A nanobody against a Halobacteriovoraceae peptidase-domain protein

Our target was a peptidase S24/S26A/S26B/S26C domain-containing protein from a Halobacteriovoraceae bacterium, with this sequence: MKITKEEFNKIKSNFKKPRQVKILTGSMDPFIKAGDRVTIRPFNSEDLKEFDTIVFWQDDKLICHFLYKKEVRSDSLVYHTKGLNSKELDSPVNEEQILGVVTAPTLPSWKKFLMRFIF

Our starting binder was this nanobody, numbered sequentially rather than by an antibody scheme: QVQLQESGGGLVQAGGSLRLSCAVSGSSVSFFDVDWYRQAPGKQRELVASLSVLGGTKYADSVKGRFTITRDNAKNTVYLQMNSLKPEDTAVYYCHADDVFNPNPDEPRDYWGQGTQVTVSS

Predicted structure:
């Protein structure tokens, strides 16, 4: 099932307040299991931190993965993301592709610390 | 105002197929989590299939491999393709939508259709 860039832009422009969305994939299992509802808030160009969970548009779909790292390229930020169960990083993500940030569930600080050594 | 209208129910012999439609008006179907539920007489309503705004799908074990939920954005419609139908699939089927990205927080998020009867004869 595909979401075009035009459809994504409409979703993003309408997304003004925190919402619960259903996750039906397993790329973040067991942190987020298929069938879970997560709360996401709109992204407003805030400073994101390592292992925040973000929702972004890529390859005609919405993806919910961890922020692995940020990279400064010339005059802009590029975001590198990865699913908990993915072997490889996602293609780089630009700011305009970011829909929102997961605010529930969140990893506790000790797990974020461990992720730096395991992930 | 968001409205859901189911169609495509009817009488079919066991082993047959039906395609249910859930036509959405008043908003884009791409903003919704959409579920199909069914309720047989004397039983509780049960989830049959789910489709997330994030693109994933989930099915009840009793229909997995036989039923398929899909979305057609051009027609603003969600479908439930039901194959290899059994008498135990006989129920009223309901479309449910959660308008995930509605910009007006004072409007209802949850919408239900009125249901469509599916009857599978042996």
């Amino acid at each position: 099932m595909k979401i075009t860039k035009e459809e994504f832009n409409k979703i993003k422009s309408n997304f003004k307040k925190p919402r619960q969305v259903k996750i039906l994939t397993g790329s973040m299992d067991p942190f987020i299991k298929a069938g879970d509802r997560v709360t996401i808030r709109p992204f407003n160009s805030e400073d994101l931190k390592e292992f925040d969970t973000i929702v972004f548009w890529q390859d005609d779909k919405l993806i919910c993965h961890f922020l692995y790292k940020k990279e400064v390229r010339s005059d802009s930020l590029v975001y590198h993301t990865k699913g908990l169960n993915s072997k490889e990083l996602d293609s780089p993500v630009n700011e305009e592709q970011i829909l929102g940030v997961v605010t529930a569930p969140t990893l506790p600080s000790w797990k974020k610390f461990l992720m730096r050594f395991i992930f | 105002q968001v409205q859901l209208q189911e169609s495509g129910g009817g009488l079919v012999q066991a082993g047959g197929s039906l395609r249910l439609s859930c036509a959405v008006s008043g908003s884009s179907v791409s903003f919704f989590d959409v579920d199909w539920y069914r309720q047989a007489p004397g039983k509780q309503r049960e989830l049959v299939a789910s489709l997330s705004v994030l693109g994933g799908t989930k099915y009840a074990d009793s229909v997995k491999g036989r039923f398929t939920i899909t979305r057609d954005n051009a027609k603003n419609t969600v479908y439930l393709q039901m194959n290899s139908l059994k008498p135990e699939d006989t129920a009223v089927y309901y479309c449910h939508a959660d308008d995930v990205f509605n910009p007006n927080p004072d409007e209802p998020r949850d919408y239900w259709g009125q249901g469509t009867q599916v009857t599978v004869s042996s």

The site centred on a target strand running from Arg19 to Ile23. On one side lay a helix bearing Glu7, Lys10, Ile11 and Asn14, and nearby were the hydrophobic Val55, Leu62 and Leu99. All the structures and binding outcomes here were predictions, with no affinity measurements behind them. Each mutant was compared with the template, the best design up to that point.

We began in the binder's CDR3, where tryptophan in place of Val100 appeared to impair predicted binding. Valine had rested against the target's Val21 while its backbone hydrogen-bonded to Arg19. The mutant had no reliable docking position, perhaps because an indole was too bulky so close to the strand.

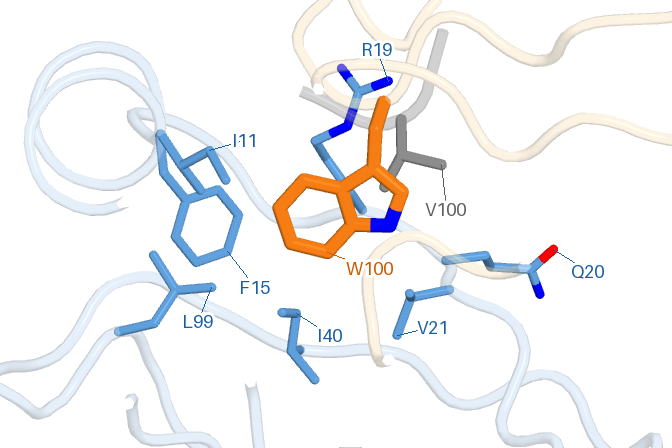
Tryptophan in place of Val100 near the target's Arg19, Gln20 and Val21, with the old side chain gray, the new one orange and target residues blue. Dashes in these pictures mark polar contacts in a single prediction; the text goes by what most predictions agree on, which may be fewer bonds.

Proline in place of Ser52, in CDR2, rendered the binder less potent in the prediction. Serine had hydrogen-bonded to the backbone of the target's Lys22 and touched Lys22 and Leu24. Proline could donate no such bond, which may be why the complex became uncertain.

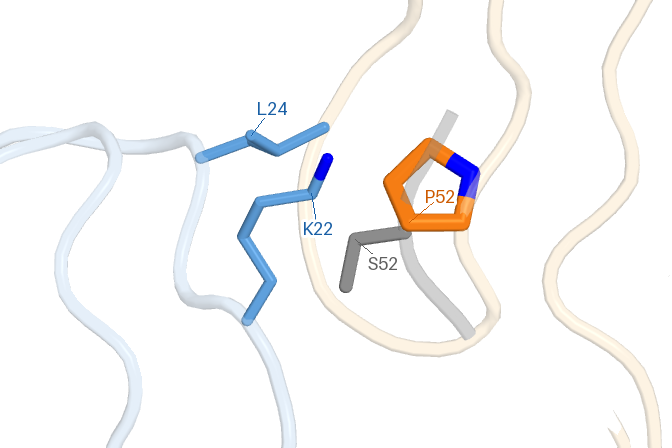
Proline in place of Ser52, beside the target's Lys22 and Leu24.

Where lysine was put in place of Leu54, also in CDR2, computed affinity slipped. Leucine had nestled among the target's Val21, Ile23 and Leu62. No dependable pose emerged, and I suspect that burying a charge among those greasy side chains was costly.

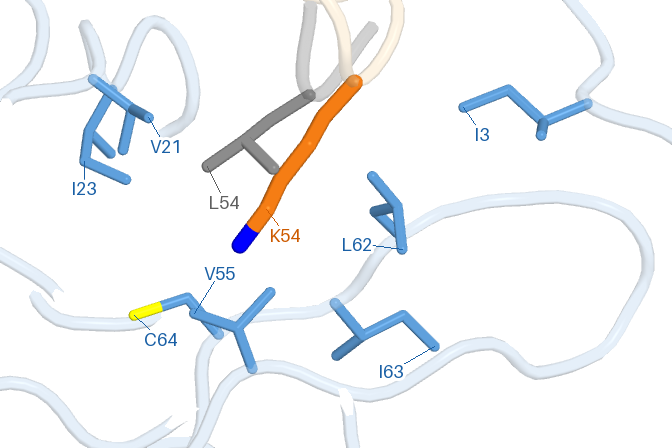
Lysine in place of Leu54, laid onto the template's pose near the target's Val21, Ile23 and Leu62.

With leucine in place of Ser52, the binder was expected to bind more loosely, and its placement was unclear. Like proline, leucine lacked the hydroxyl for bonding to the target's Lys22 backbone, and it probably needed more room too.

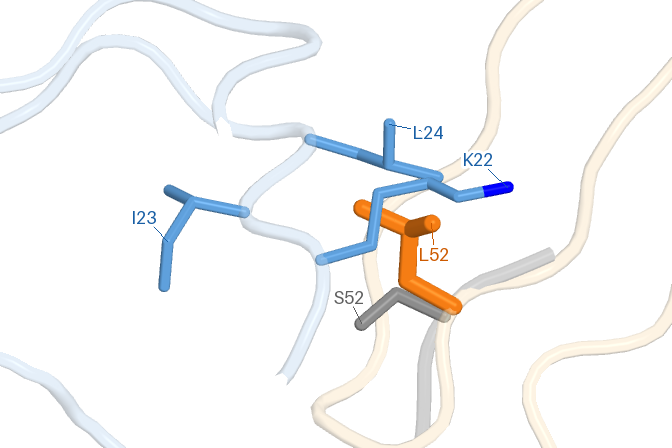
Leucine in place of Ser52, overlaid on the template's pose by the target's Lys22, Ile23 and Leu24.

Tyrosine in place of Asp33, in CDR1, appeared to weaken modelled binding. Aspartate had also hydrogen-bonded to the backbone of the target's Lys22. The mutant found no settled position, suggesting that a large ring could not stand in for a short polar group there.

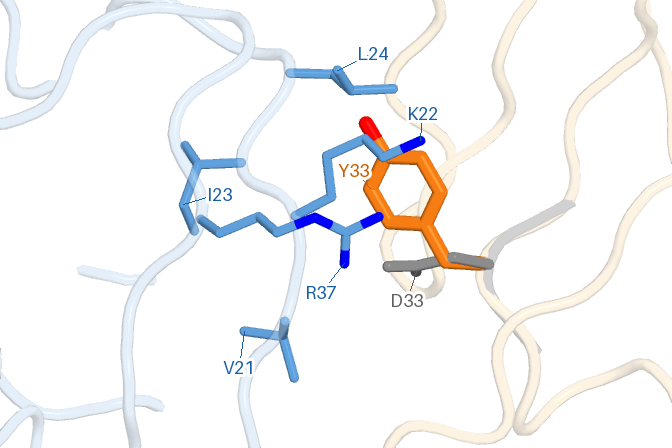
Tyrosine in place of Asp33, superimposed on the template's pose near the target's Val21, Lys22 and Arg37.

Leucine in place of Phe101, in CDR3, made for a binder predicted to be less potent. The ring had lain against the target's Ile11, Phe15, Ile40 and Leu99, and without it the docking was doubtful. Leucine was still hydrophobic, so size and flat shape seemed to matter.

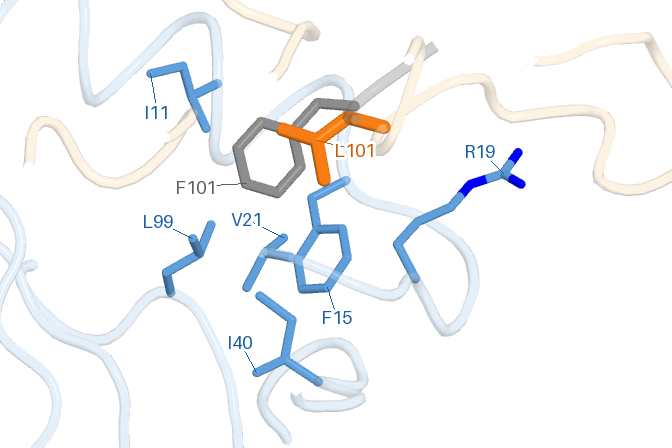
Leucine in place of Phe101, among the target's Ile11, Phe15, Ile40 and Leu99.

With asparagine in place of Phe101 and glutamate in place of Arg109, predicted affinity fell. The binder's Arg109 had hydrogen-bonded to the backbone of the target's Gln20, though it sat near the like-charged Arg37. Glutamate might have eased that repulsion, but the ring was gone too, and the unresolved complex could not separate the two effects.

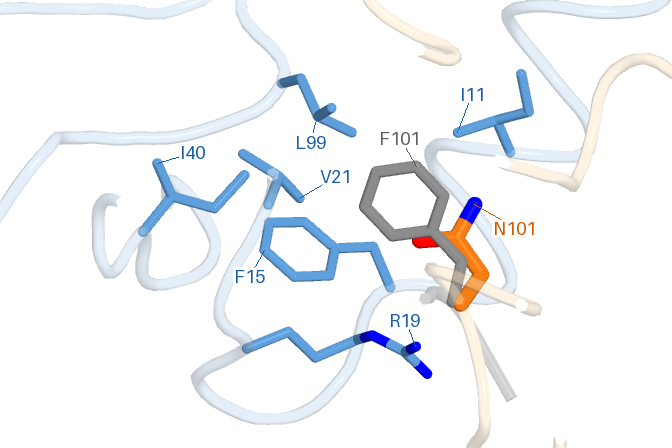
Asparagine in place of Phe101, with the target's Ile11, Phe15, Ile40 and Leu99.

After tyrosine went in place of Phe31 and serine in place of Phe101, the binder was predicted to hold more loosely. Phe31, in CDR1, had leaned on the target's Lys10 and Ile11. No convincing pose remained. Losing the ring at 101 could have sufficed, so the tyrosine's effect stayed unknown.

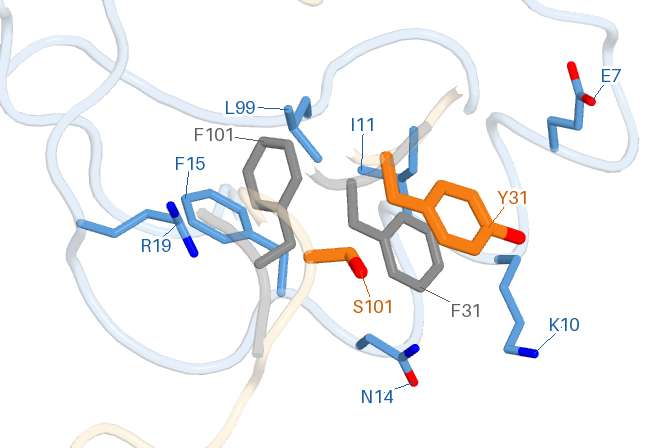
Serine in place of Phe101 and tyrosine in place of Phe31, near the target's Lys10, Ile11, Phe15 and Leu99.

Arginine in place of Leu54 appeared to impair computed binding, leaving the pose undetermined. As with lysine, a long, charged side chain presumably sat badly against the target's Val21, Ile23 and Leu62.

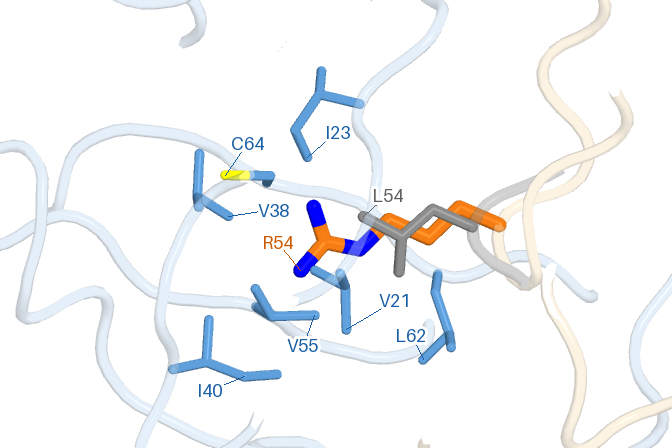
Arginine in place of Leu54, laid onto the template's pose near the target's Val21, Ile23 and Leu62.

Tyrosines in place of both Ser30 and Gly55 lowered the binder's predicted potency. Ser30, in CDR1, had only grazed the target's Glu7 and Ile11, while Gly55, in CDR2, had brushed Met1. Those faint contacts did not reveal which ring had unsettled the complex.

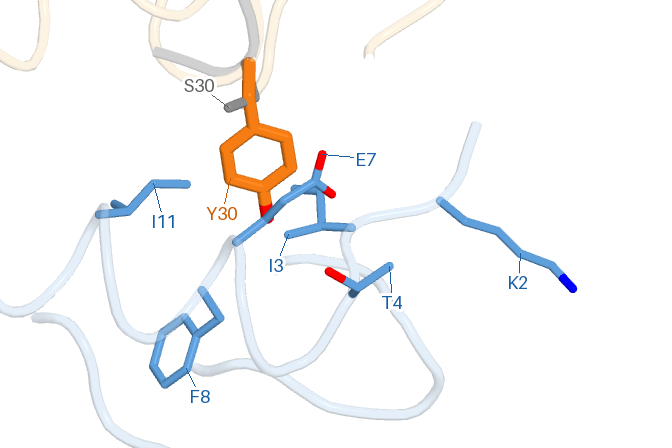
Tyrosine in place of Ser30, overlaid on the template's pose by the target's Glu7 and Ile11.

Where isoleucine was put in place of Leu54, modelled affinity climbed. It kept leucine's contacts with the target's Val21, Ile23 and Leu62 and also reached Val55. Branching nearer the backbone apparently fitted this hydrophobic patch better. This mutant became the template.

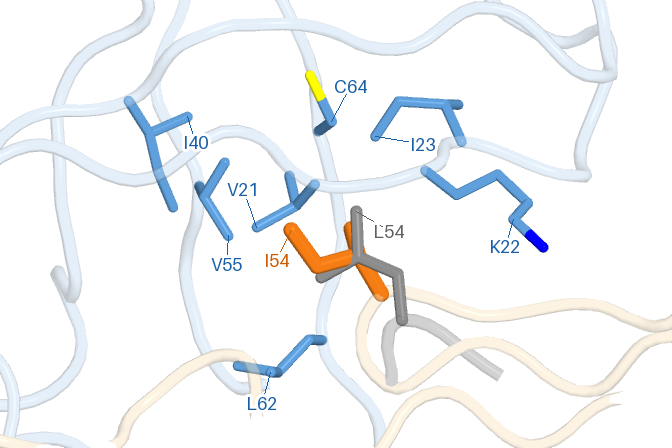
Isoleucine in place of Leu54, among the target's Val21, Ile23, Val55 and Leu62.

With phenylalanine in place of Ser52 and serine in place of Ile54, the binder was expected to bind far more loosely. The pair removed both the hydroxyl that bonded to the target's Lys22 backbone and the side chain that filled the hydrophobic patch. Either loss might have explained the lack of a clear pose.

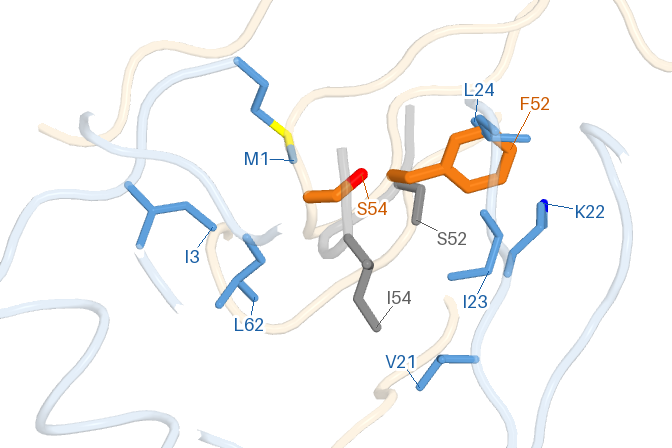
Serine in place of Ile54 and phenylalanine in place of Ser52, set onto the template's pose near the target's Val21, Lys22, Ile23 and Leu24.

Tyrosine in place of Gly55, this time alone, appeared to impair predicted binding severely. In this template, glycine had skimmed the target's Leu24, Thr25 and Leu62, whereas the mutant could not be placed reliably. The loop may have lacked room for a ring, or needed glycine's backbone freedom.

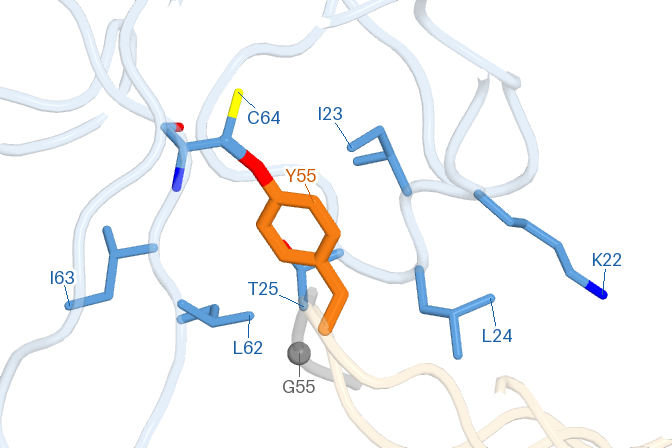
Tyrosine in place of Gly55, near the target's Leu24, Thr25 and Leu62.

Glutamate in place of Ser50, with methionine in place of Lys58, rendered the binder more potent in the prediction. Both CDR2 positions still touched the target's Leu24. Glutamate added a salt bridge to Lys22, already paired with the binder's Asp35, and methionine extended to the target's Ala34 and Gly35. Elsewhere, the binder's Asp98 lost its salt bridge to Arg37, and Val100 lost touch with Val21. Neither mutation could be credited alone, and both entered the template.

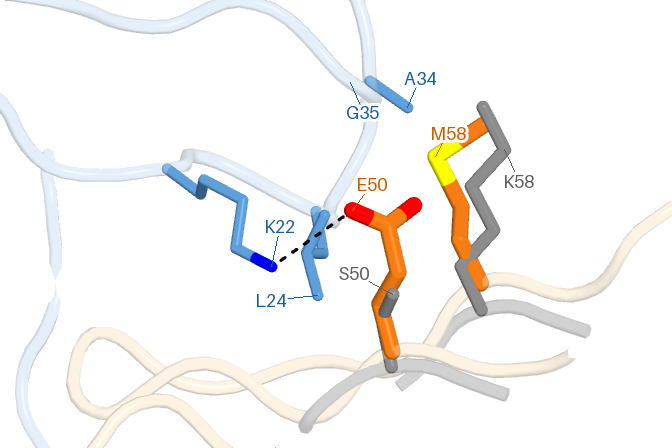
Methionine in place of Lys58 and glutamate in place of Ser50, with the target's Lys22, Leu24, Ala34 and Gly35.

Where asparagine was put in place of Ile54, computed affinity dropped steeply, and no trustworthy pose was found. Asparagine was uncharged and similar in size, so polarity itself seemed unwelcome against the target's Val21, Ile23 and Leu62.

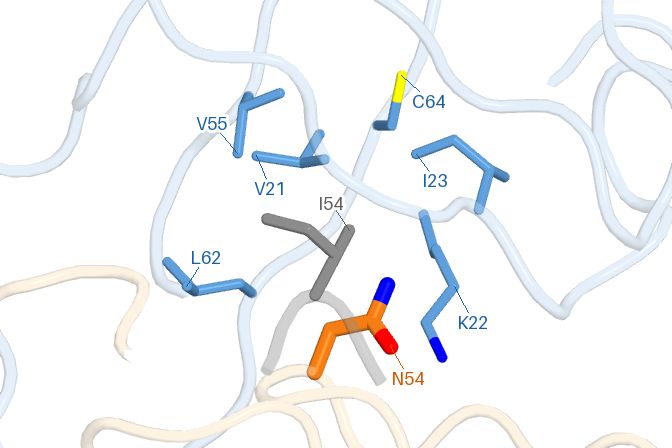
Asparagine in place of Ile54, laid onto the template's pose near the target's Val21, Ile23 and Leu62.

After tryptophan went in place of Asp33 and tyrosine in place of Phe101, the binder was predicted to bind much more loosely. Asp33 had been resting against the target's Lys22, and Phe101 against Ile11, Phe15, Ile40 and Leu99. Crowding at the strand, a buried hydroxyl, or both could have left the docking ambiguous.

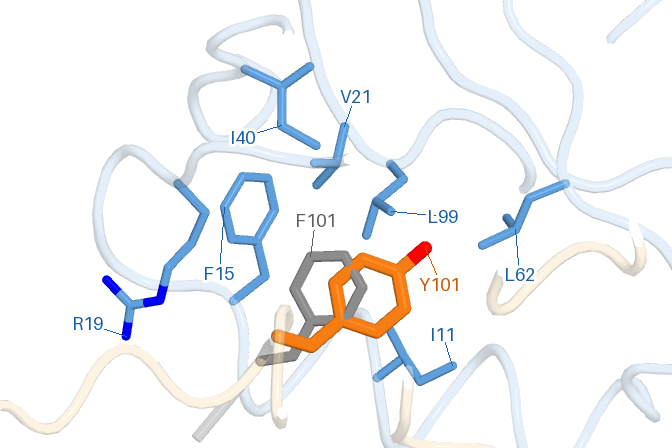
Tyrosine in place of Phe101, overlaid on the template's pose among the target's Ile11, Phe15, Ile40 and Leu99.

Tyrosine in place of Ser30, now by itself, appeared to improve modelled binding greatly. Serine's hydrogen bond to the target's Glu7 gave way to a ring lying against Glu7 and Ile11, plausibly covering more of the helix. The binder's Phe31 also reached Asn14, its Asn73 settled against Glu7, and its Val100 regained Val21. The earlier double tyrosine mutant had therefore probably suffered from position 55, although its template differed. Tyr30 was carried forward.

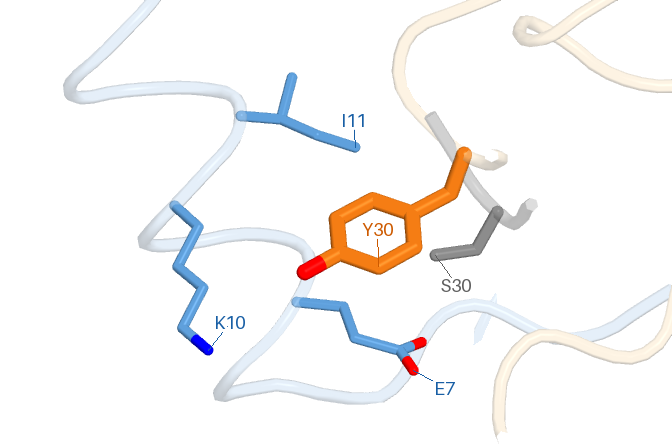
Tyrosine in place of Ser30, beside the target's Glu7, Lys10 and Ile11.

Tyrosine in place of Asp99 and glutamine in place of Pro105, both in CDR3, raised the binder's predicted potency. Position 99 made no lasting target contact before or after, while glutamine kept proline's contact with the target's Lys17 and added Arg19. The binder's Tyr30 now touched Lys10, Ile54 touched Val55, and Phe101 touched Arg19. Its Ser52 no longer pressed on Lys22, and its Arg109 was no longer near the like-charged Arg19. The gain could not be assigned to either mutation, and both were kept.

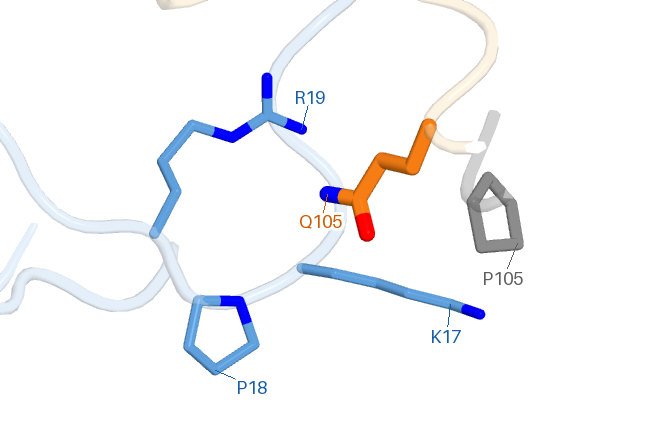
Glutamine in place of Pro105, near the target's Lys17, Pro18 and Arg19.

That mutant was the best overall, with a confidently modelled interface and far better predicted binding than the start. It carried Tyr30, Glu50, Ile54, Met58, Tyr99 and Gln105: QVQLQESGGGLVQAGGSLRLSCAVSGSSVYFFDVDWYRQAPGKQRELVAELSVIGGTMYADSVKGRFTITRDNAKNTVYLQMNSLKPEDTAVYYCHADYVFNPNQDEPRDYWGQGTQVTVSS

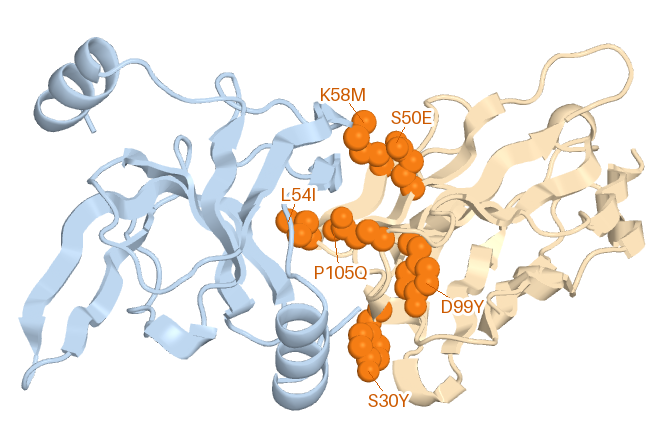
The final complex, with the target pale blue, the binder pale orange and side chains that differ from the start as orange spheres.

So what did this target want? The predictions favored a binder with isoleucine at 54 against the target's Val21, Ile23, Val55 and Leu62, phenylalanine at 101 against Ile11, Phe15 and Leu99, and aromatic rings at 30 and 31 along the helix. At the strand, they favored the binder's small Ser52 bonding to the Lys22 backbone, with Val100 and Asn102 bonding to Arg19. The best design also set Asp35 and Glu50 against the target's Lys22, Met58 on Leu24, and Gln105 by Lys17 and Arg19, though none of these was tested singly. The predictions argued against charged or polar side chains at binder position 54, giving up Phe101 or Ser52, and large rings at 33, 55 or 100.